Shaping a minibinder for a DUF2325 domain-containing protein

The binder covers a mixed surface of helices, strands and loops on its target, a DUF2325 domain-containing protein from Bacillota. Nonpolar side chains lie alongside charged residues and exposed backbone, and the site takes in both ends of the target chain.

Target sequence: MTVLLVGADQLGNIPKELKQYGCKEIIHWSGRKAKTRKKSIPANVEIVLVFYDFVSHGLMDVIKEQAKRRQLPIVFSRRGTCELRKALLHFRDKMQMSSDSQVKATI

Starting binder, 83 residues: QIGYYVDELGKELKKRNMKLDLIHKAKRGLVRLLMMTIGDEEKHKKMYEIAVRFLAKSKTRKELKKAMKEFVKELKKRGFFNN

The two are predicted to dock like this:
């Protein structure tokens, strides 16, 4: 499984945490470089994680649009393993509350 | 855990000669559905097994879209979604 991380310069223990979820490849994009807004999410990315405190609004909008077009799961978190775990559980709970909408998005 | 079943789906669909762009779509769909059941390894295993059965014959985007609808309908029937 390939994950795209957007934002933050230092990831700390985030890569170790993601490997426990079965992520074998981690692609990391800076949230600070203007060139990042021109990049396309690689076709083999299966999930996007955005560290929203480290990403410009302009880049965030571009990433959201690309993920929407490709029906790509996207999760917003603060940087940190605890914050990532909370964000993933929140994403699960949100998806379960709106299962019909999430099912349509998968199709 | 989640990544394991996503990778196994990719391998199985490749063995059945599914086109790479269709494999990417199927994997993304499974990631989204597995995230609805984070922490439930037994549901993840069953969802993978059902995914292979429903998706593996798809040769086109249209066929895959139809197969995904039937896969999700089967998951609903089995009570995988709380609502």
């Amino acid at each position: 499984m390939t994950v795209l991380l957007v934002g933050a310069d230092q990831l700390g223990n985030i890569p170790k945490e993601l490997k426990q979820y079965g992520c074998k490849e981690i692609i990391h994009w800076s949230g600070r470089k203007a060139k990042t807004r021109k990049k396309s999410i690689p076709a083999n990315v299966e999930i996007v994680l955005v560290f929203y405190d480290f990403v410009s609004h302009g880049l965030m909008d571009v990433i959201k649009e690309q993920a929407k077009r490709r029906q790509l799961p996207i999760v917003f978190s603060r940087r940190g393993t605890c914050e990532l775990r909370k964000a993933l559980l929140h994403f699960r709970d949100k998806m379960q509350m709106s299962s019909d909408s999430q099912v349509k998005a998968t199709i | 855990q989640i990544g394991y079943y996503v990778d196994e789906l990719g391998k199985e669909l490749k063995k059945r000669n599914m086109k790479l762009d269709l494999i990417h779509k199927a994997k993304r769909g499974l990631v989204r559905l597995l995230m609805m059941t984070i922490g439930d390894e037994e549901k993840h295993k069953k969802m993978y097994e059902i995914a292979v059965r429903f998706l593996a014959k798809s040769k086109t985007r249209k066929e895959l879209k139809k197969a995904m609808k039937e896969f999700v309908k089967e998951l609903k029937k089995r009570g995988f979604f709380n609502n």

All structures and binding effects here are computed, and none has been tested by experiment. Each step makes one replacement in the baseline, the best binder so far.

Does R to N at position 32 damage the interface? This helix 2 arginine hydrogen-bonds to the target's Q71 backbone and Q102, and lies against P73, M95 and T106. Yes, predicted binding suffers greatly. No reliable bound arrangement emerges, probably because asparagine is too short to span those partners.

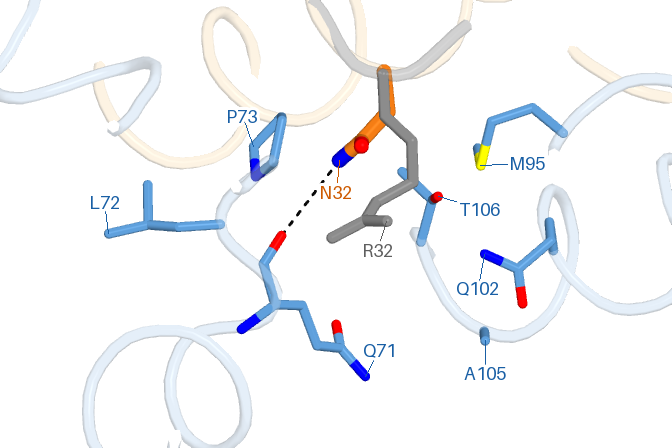
R to N at position 32, old side chain gray and new orange, with target residues including Q71, P73, M95, Q102 and T106 in blue. Dashes in these pictures mark polar contacts in a single prediction; the text goes by what most predictions agree on, which may be fewer bonds.

Is it true that Y in place of K at position 27, where helix 2 forms a salt bridge with target E46, weakens binding? Yes, predicted binding is far poorer. The binder's placement becomes uncertain, which suggests that the positive charge opposite E46 matters.

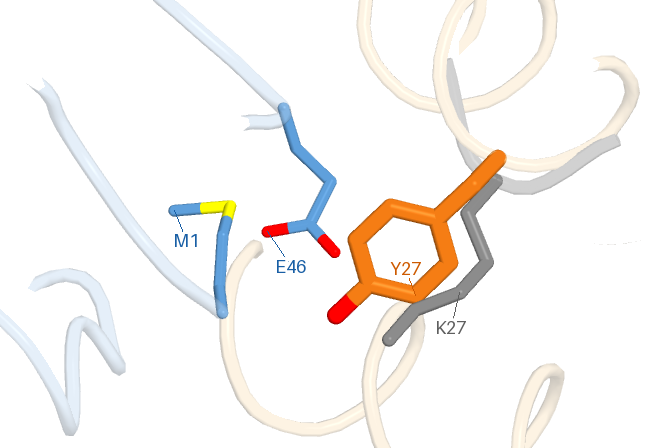
K to Y at position 27, overlaid on the earlier pose, with target M1 and E46.

True or false: I to M at position 2, where helix 1 touches target M1 and bonds backbone to backbone with Y21, costs affinity? False; predicted binding improves, and the methionine is kept. The backbone bond stays while packing against target M1 fades, so the contacts do not explain the gain.

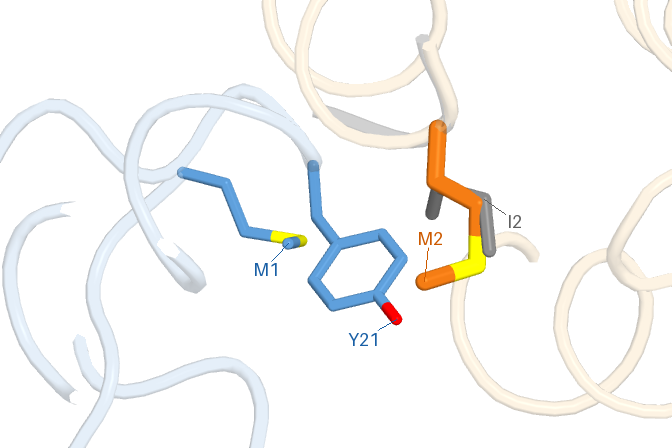
I to M at position 2, with target M1 and Y21.

Does H to L at position 24, a helix 2 site resting against target A43 and N44, harm the interface? Yes, binding is expected to suffer. Leucine only grazes A43, perhaps because a branched side chain covers this loop less well than a flat ring.

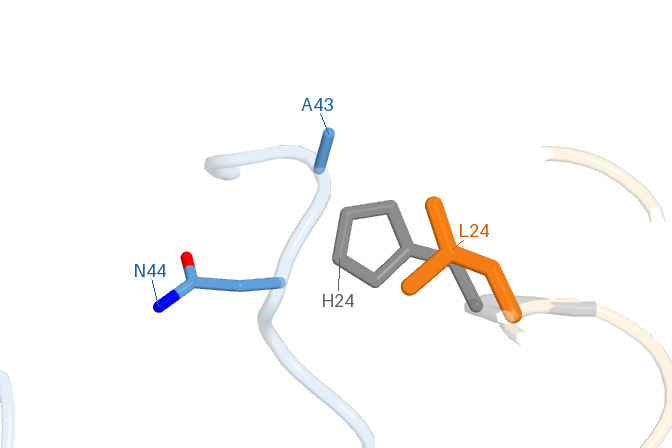
H to L at position 24, with target A43 and N44.

Is binding poorer with R to W at position 28, whose helix 2 arginine hydrogen-bonds to the target backbone at A43 and R70 and leans on L72? Yes, far poorer in the prediction, and no dependable complex forms. Tryptophan probably cannot bridge the two backbone sites, a role that seems to outweigh arginine's closeness to the positive target R70.

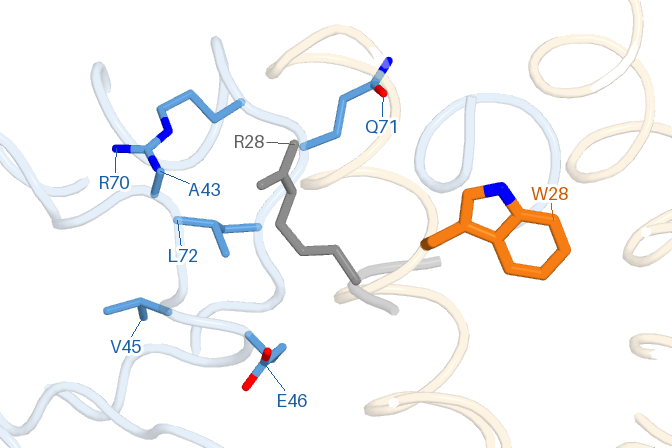
R to W at position 28, overlaid on the earlier pose, with target residues including A43, R70 and L72.

True or false: Q to S at position 1, where the binder's tip rests on target Y21, weakens binding? False; modelled binding is better, and serine joins the baseline. It brushes target Q20, Y21 and G22, while binder R28 no longer sits close to the like charge of target R70. That relief may help, as may a smaller residue at the tip.

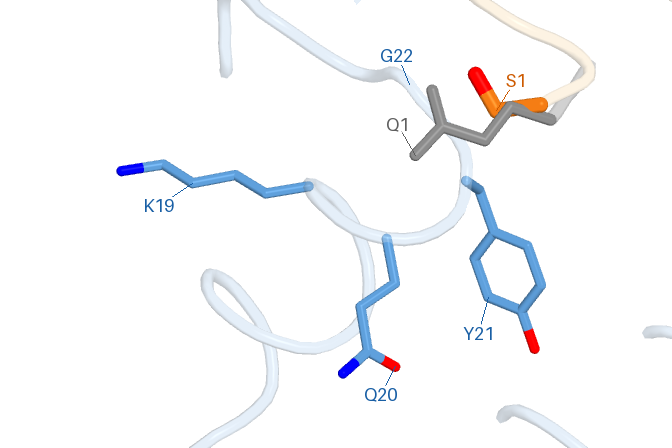
Q to S at position 1, with target K19, Q20, Y21 and G22.

Would Y to H at position 4, a helix 1 residue that only skims target G22, damage the interface? No, predicted binding holds, and the baseline stays. Histidine makes the same faint contact, so neither ring seems to contribute much.

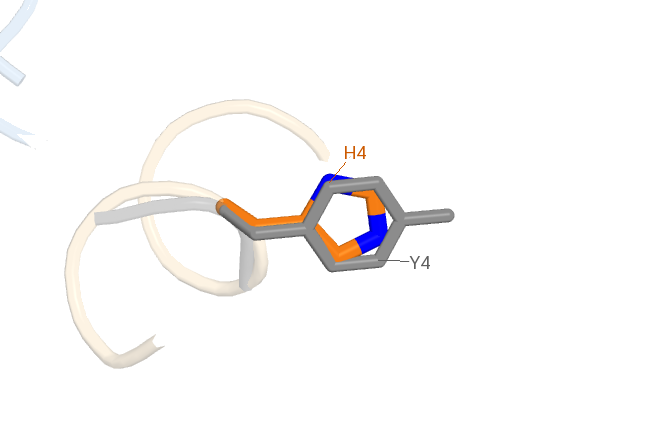
Y to H at position 4, with no target residue near enough to draw.

Is it true that M to E at position 2, where methionine lightly touches target M1 and Y21, lowers affinity? Yes, predicted affinity drops sharply. Glutamate just reaches Y21, binder V6 loses its packing against target E46, and binder R28 is again near target R70. A negative charge here may shift how helix 1 sits.

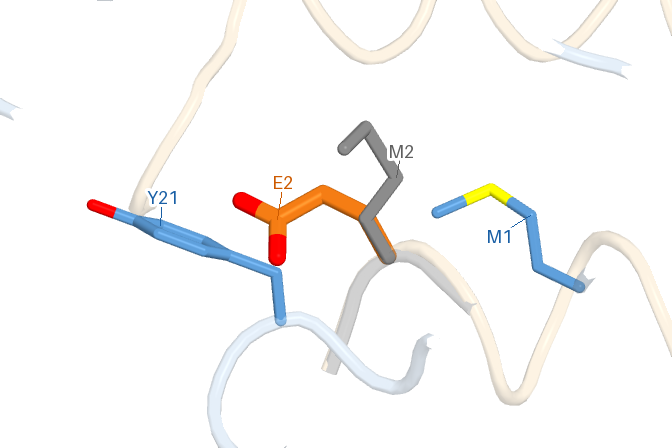
M to E at position 2, with target M1 and Y21.

True or false: K to A at position 65, where helix 4 meets target I107, loosens binding? False; computed binding is about equal, and the baseline is unchanged. Alanine hardly reaches I107 and binder R32 loses contact with target M95, so both contacts appear dispensable.

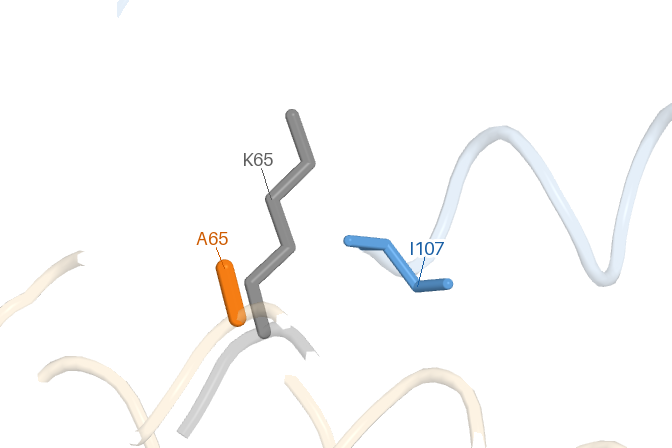
K to A at position 65, with target I107.

Does M to E at position 35, where helix 2 nestles against target I47 and F91, hurt the interface? Yes, predicted binding suffers severely. The binder finds no convincing placement, probably because burying a charge in this nonpolar patch is costly.

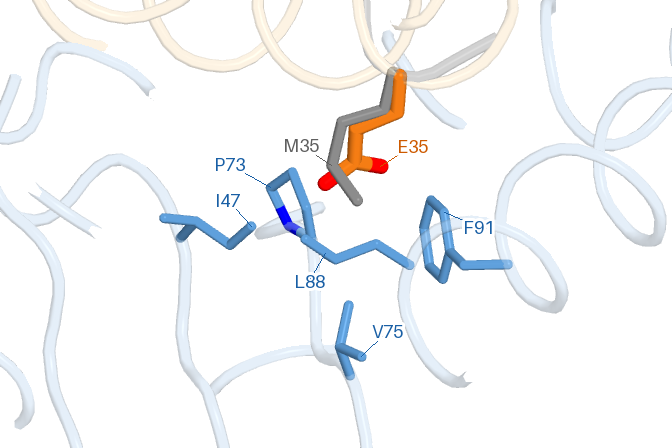
M to E at position 35, overlaid on the earlier pose, with target residues including I47, L88 and F91.

Is binding poorer with S to T at position 1, where serine brushes target Q20, Y21 and G22? No, it is predicted to be comparable, and serine stays. Threonine makes the same light contacts, as suits another small residue bearing a hydroxyl.

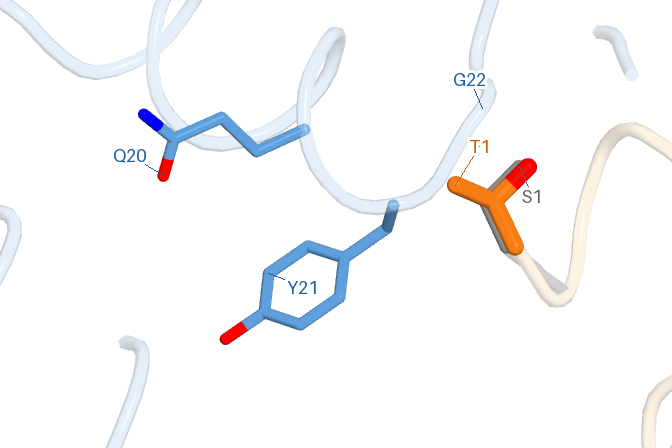
S to T at position 1, with target Q20, Y21 and G22.

True or false: K to W at position 69, another helix 4 contact with target I107, reduces affinity? False; modelled affinity is much the same, and lysine remains. Tryptophan touches target V103 as well as I107, but extra nonpolar contact here apparently adds little.

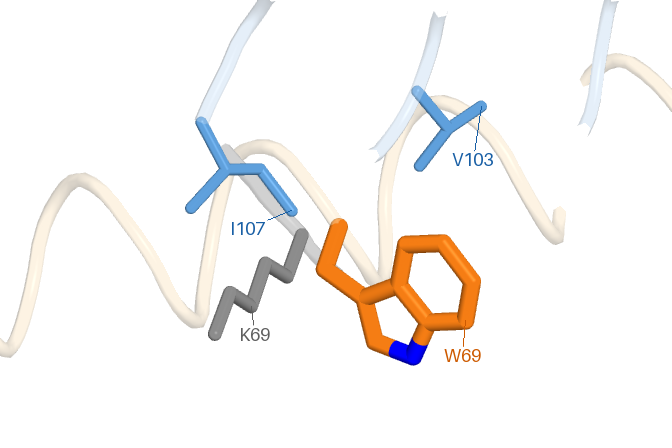
K to W at position 69, with target V103 and I107.

Would K to I at position 65, where lysine lies against target I107, damage the interface? No, binding is expected to hold, and the baseline stands. Isoleucine keeps that contact, and binder K25 gains hydrogen bonds to target Q71 and the I107 backbone without evident benefit. Position 65 again looks tolerant.

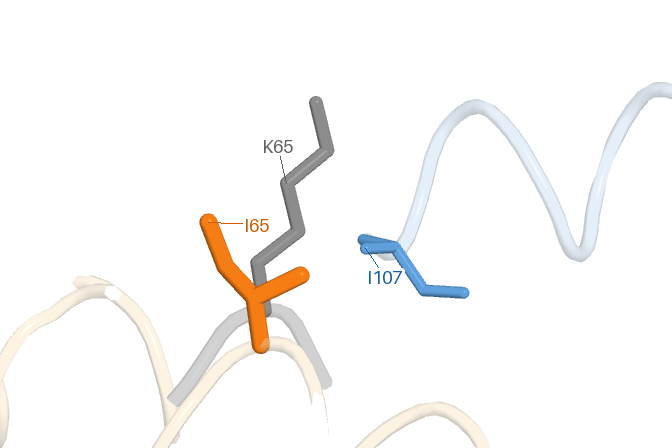
K to I at position 65, with target I107.

Is it true that D to Y at position 7 weakens binding? This helix 1 aspartate hydrogen-bonds to the target's M1 backbone and forms a salt bridge with its K24. Yes, predicted binding is much weaker. Tyrosine merely grazes K24, and losing both polar links is the likely cause.

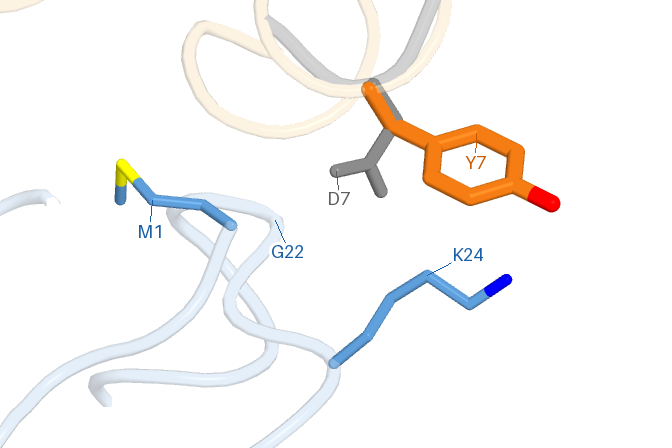
D to Y at position 7, with target M1, G22 and K24.

True or false: D to K at position 7, replacing that same partner of target M1 and K24, costs affinity? True, predicted affinity falls steeply. No trustworthy bound structure results, plausibly because lysine turns attraction to target K24 into repulsion.

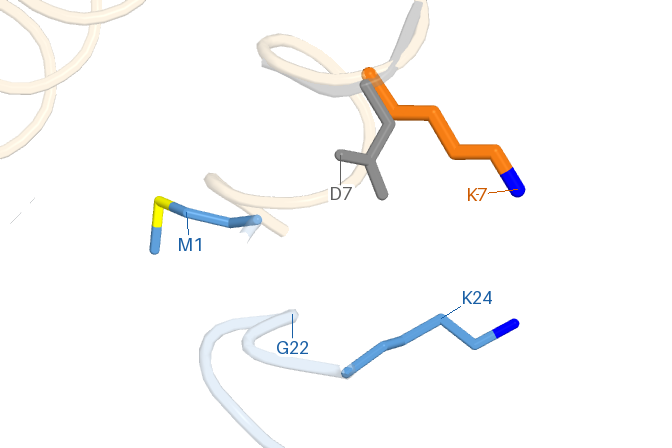
D to K at position 7, overlaid on the earlier pose, with target M1, G22 and K24.

Does M to Y at position 2, in light contact with target M1 and Y21, harm the interface? Yes, modelled binding is far worse, and the binder's position is left unresolved. Methionine now leads isoleucine, glutamate and tyrosine, hinting that this site prefers a flexible, uncharged chain.

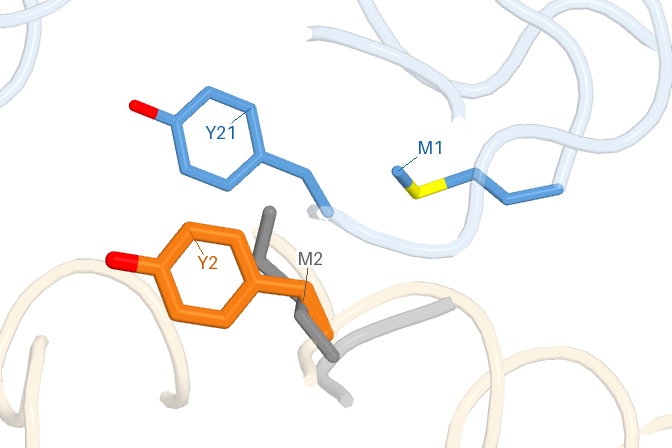
M to Y at position 2, with target M1 and Y21.

Is binding poorer with H to M at position 44, a helix 3 residue with no lasting target contact? No, it is predicted to be stronger, and the replacement is kept. Methionine makes no lasting contact either, but binder I38 gains a backbone hydrogen bond to target R92, and binder N82 gains packing and a backbone bond with target Q96. Meanwhile binder M36 loses packing against target V103, and binder I38 against target Y21 and R92. The benefit may come indirectly, from an adjustment of the binder's fold.

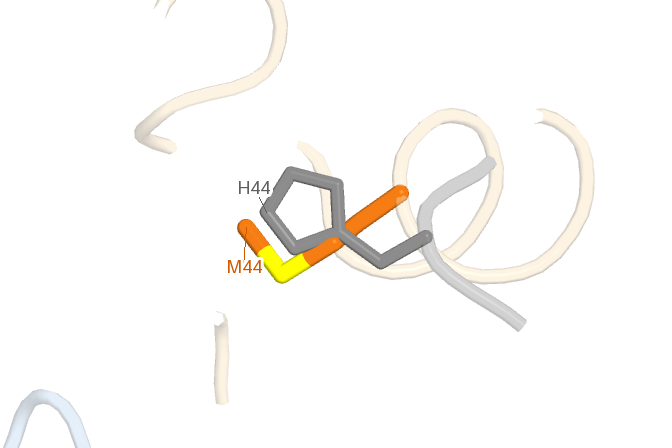
H to M at position 44, with no target residue near enough to draw.

True or false: H to Y at position 24, where histidine now bonds to the target's A43 backbone and rests on A43 and N44, weakens binding? False; predicted binding is similar, and histidine stays. Tyrosine keeps the packing without the bond. Binder R28 loses its bond to A43, and binder R32 trades the target's Q71 backbone for that of L72. Given leucine's result, a flat ring seems to be what counts.

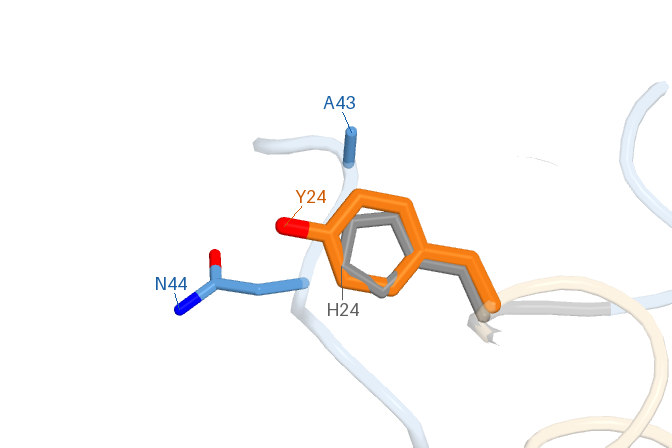
H to Y at position 24, with target A43 and N44.

The best design overall carries Q to S at position 1, I to M at position 2 and H to M at position 44. It is predicted to bind far better than the start, with a confidently modelled interface.

Final binder: SMGYYVDELGKELKKRNMKLDLIHKAKRGLVRLLMMTIGDEEKMKKMYEIAVRFLAKSKTRKELKKAMKEFVKELKKRGFFNN

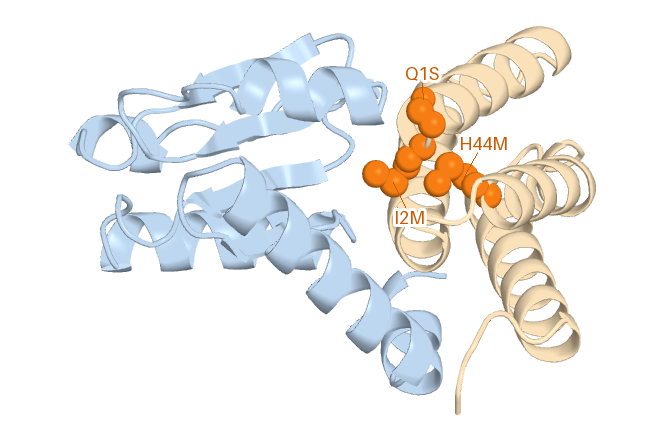
The final complex, target pale blue and binder pale orange, with the side chains changed at positions 1, 2 and 44 as orange spheres.

What does this target want from a binder? The predictions favor an interface carried by helix 2: arginines at 28 and 32 to reach the target backbone, lysine at 27 to pair with target E46, a nonpolar methionine at 35 against target I47 and F91, and a ring at 24. On helix 1 they favor aspartate at 7, facing target M1 and K24. They also prefer a small hydroxyl residue at binder position 1 and methionine at 2 and 44, for less certain reasons, while 4, 65 and 69 tolerate the replacements tried. They argue against giving up the charged side chains at 7, 27, 28 or 32, placing an acid at 2 or 35, or using tyrosine at 2 or leucine at 24.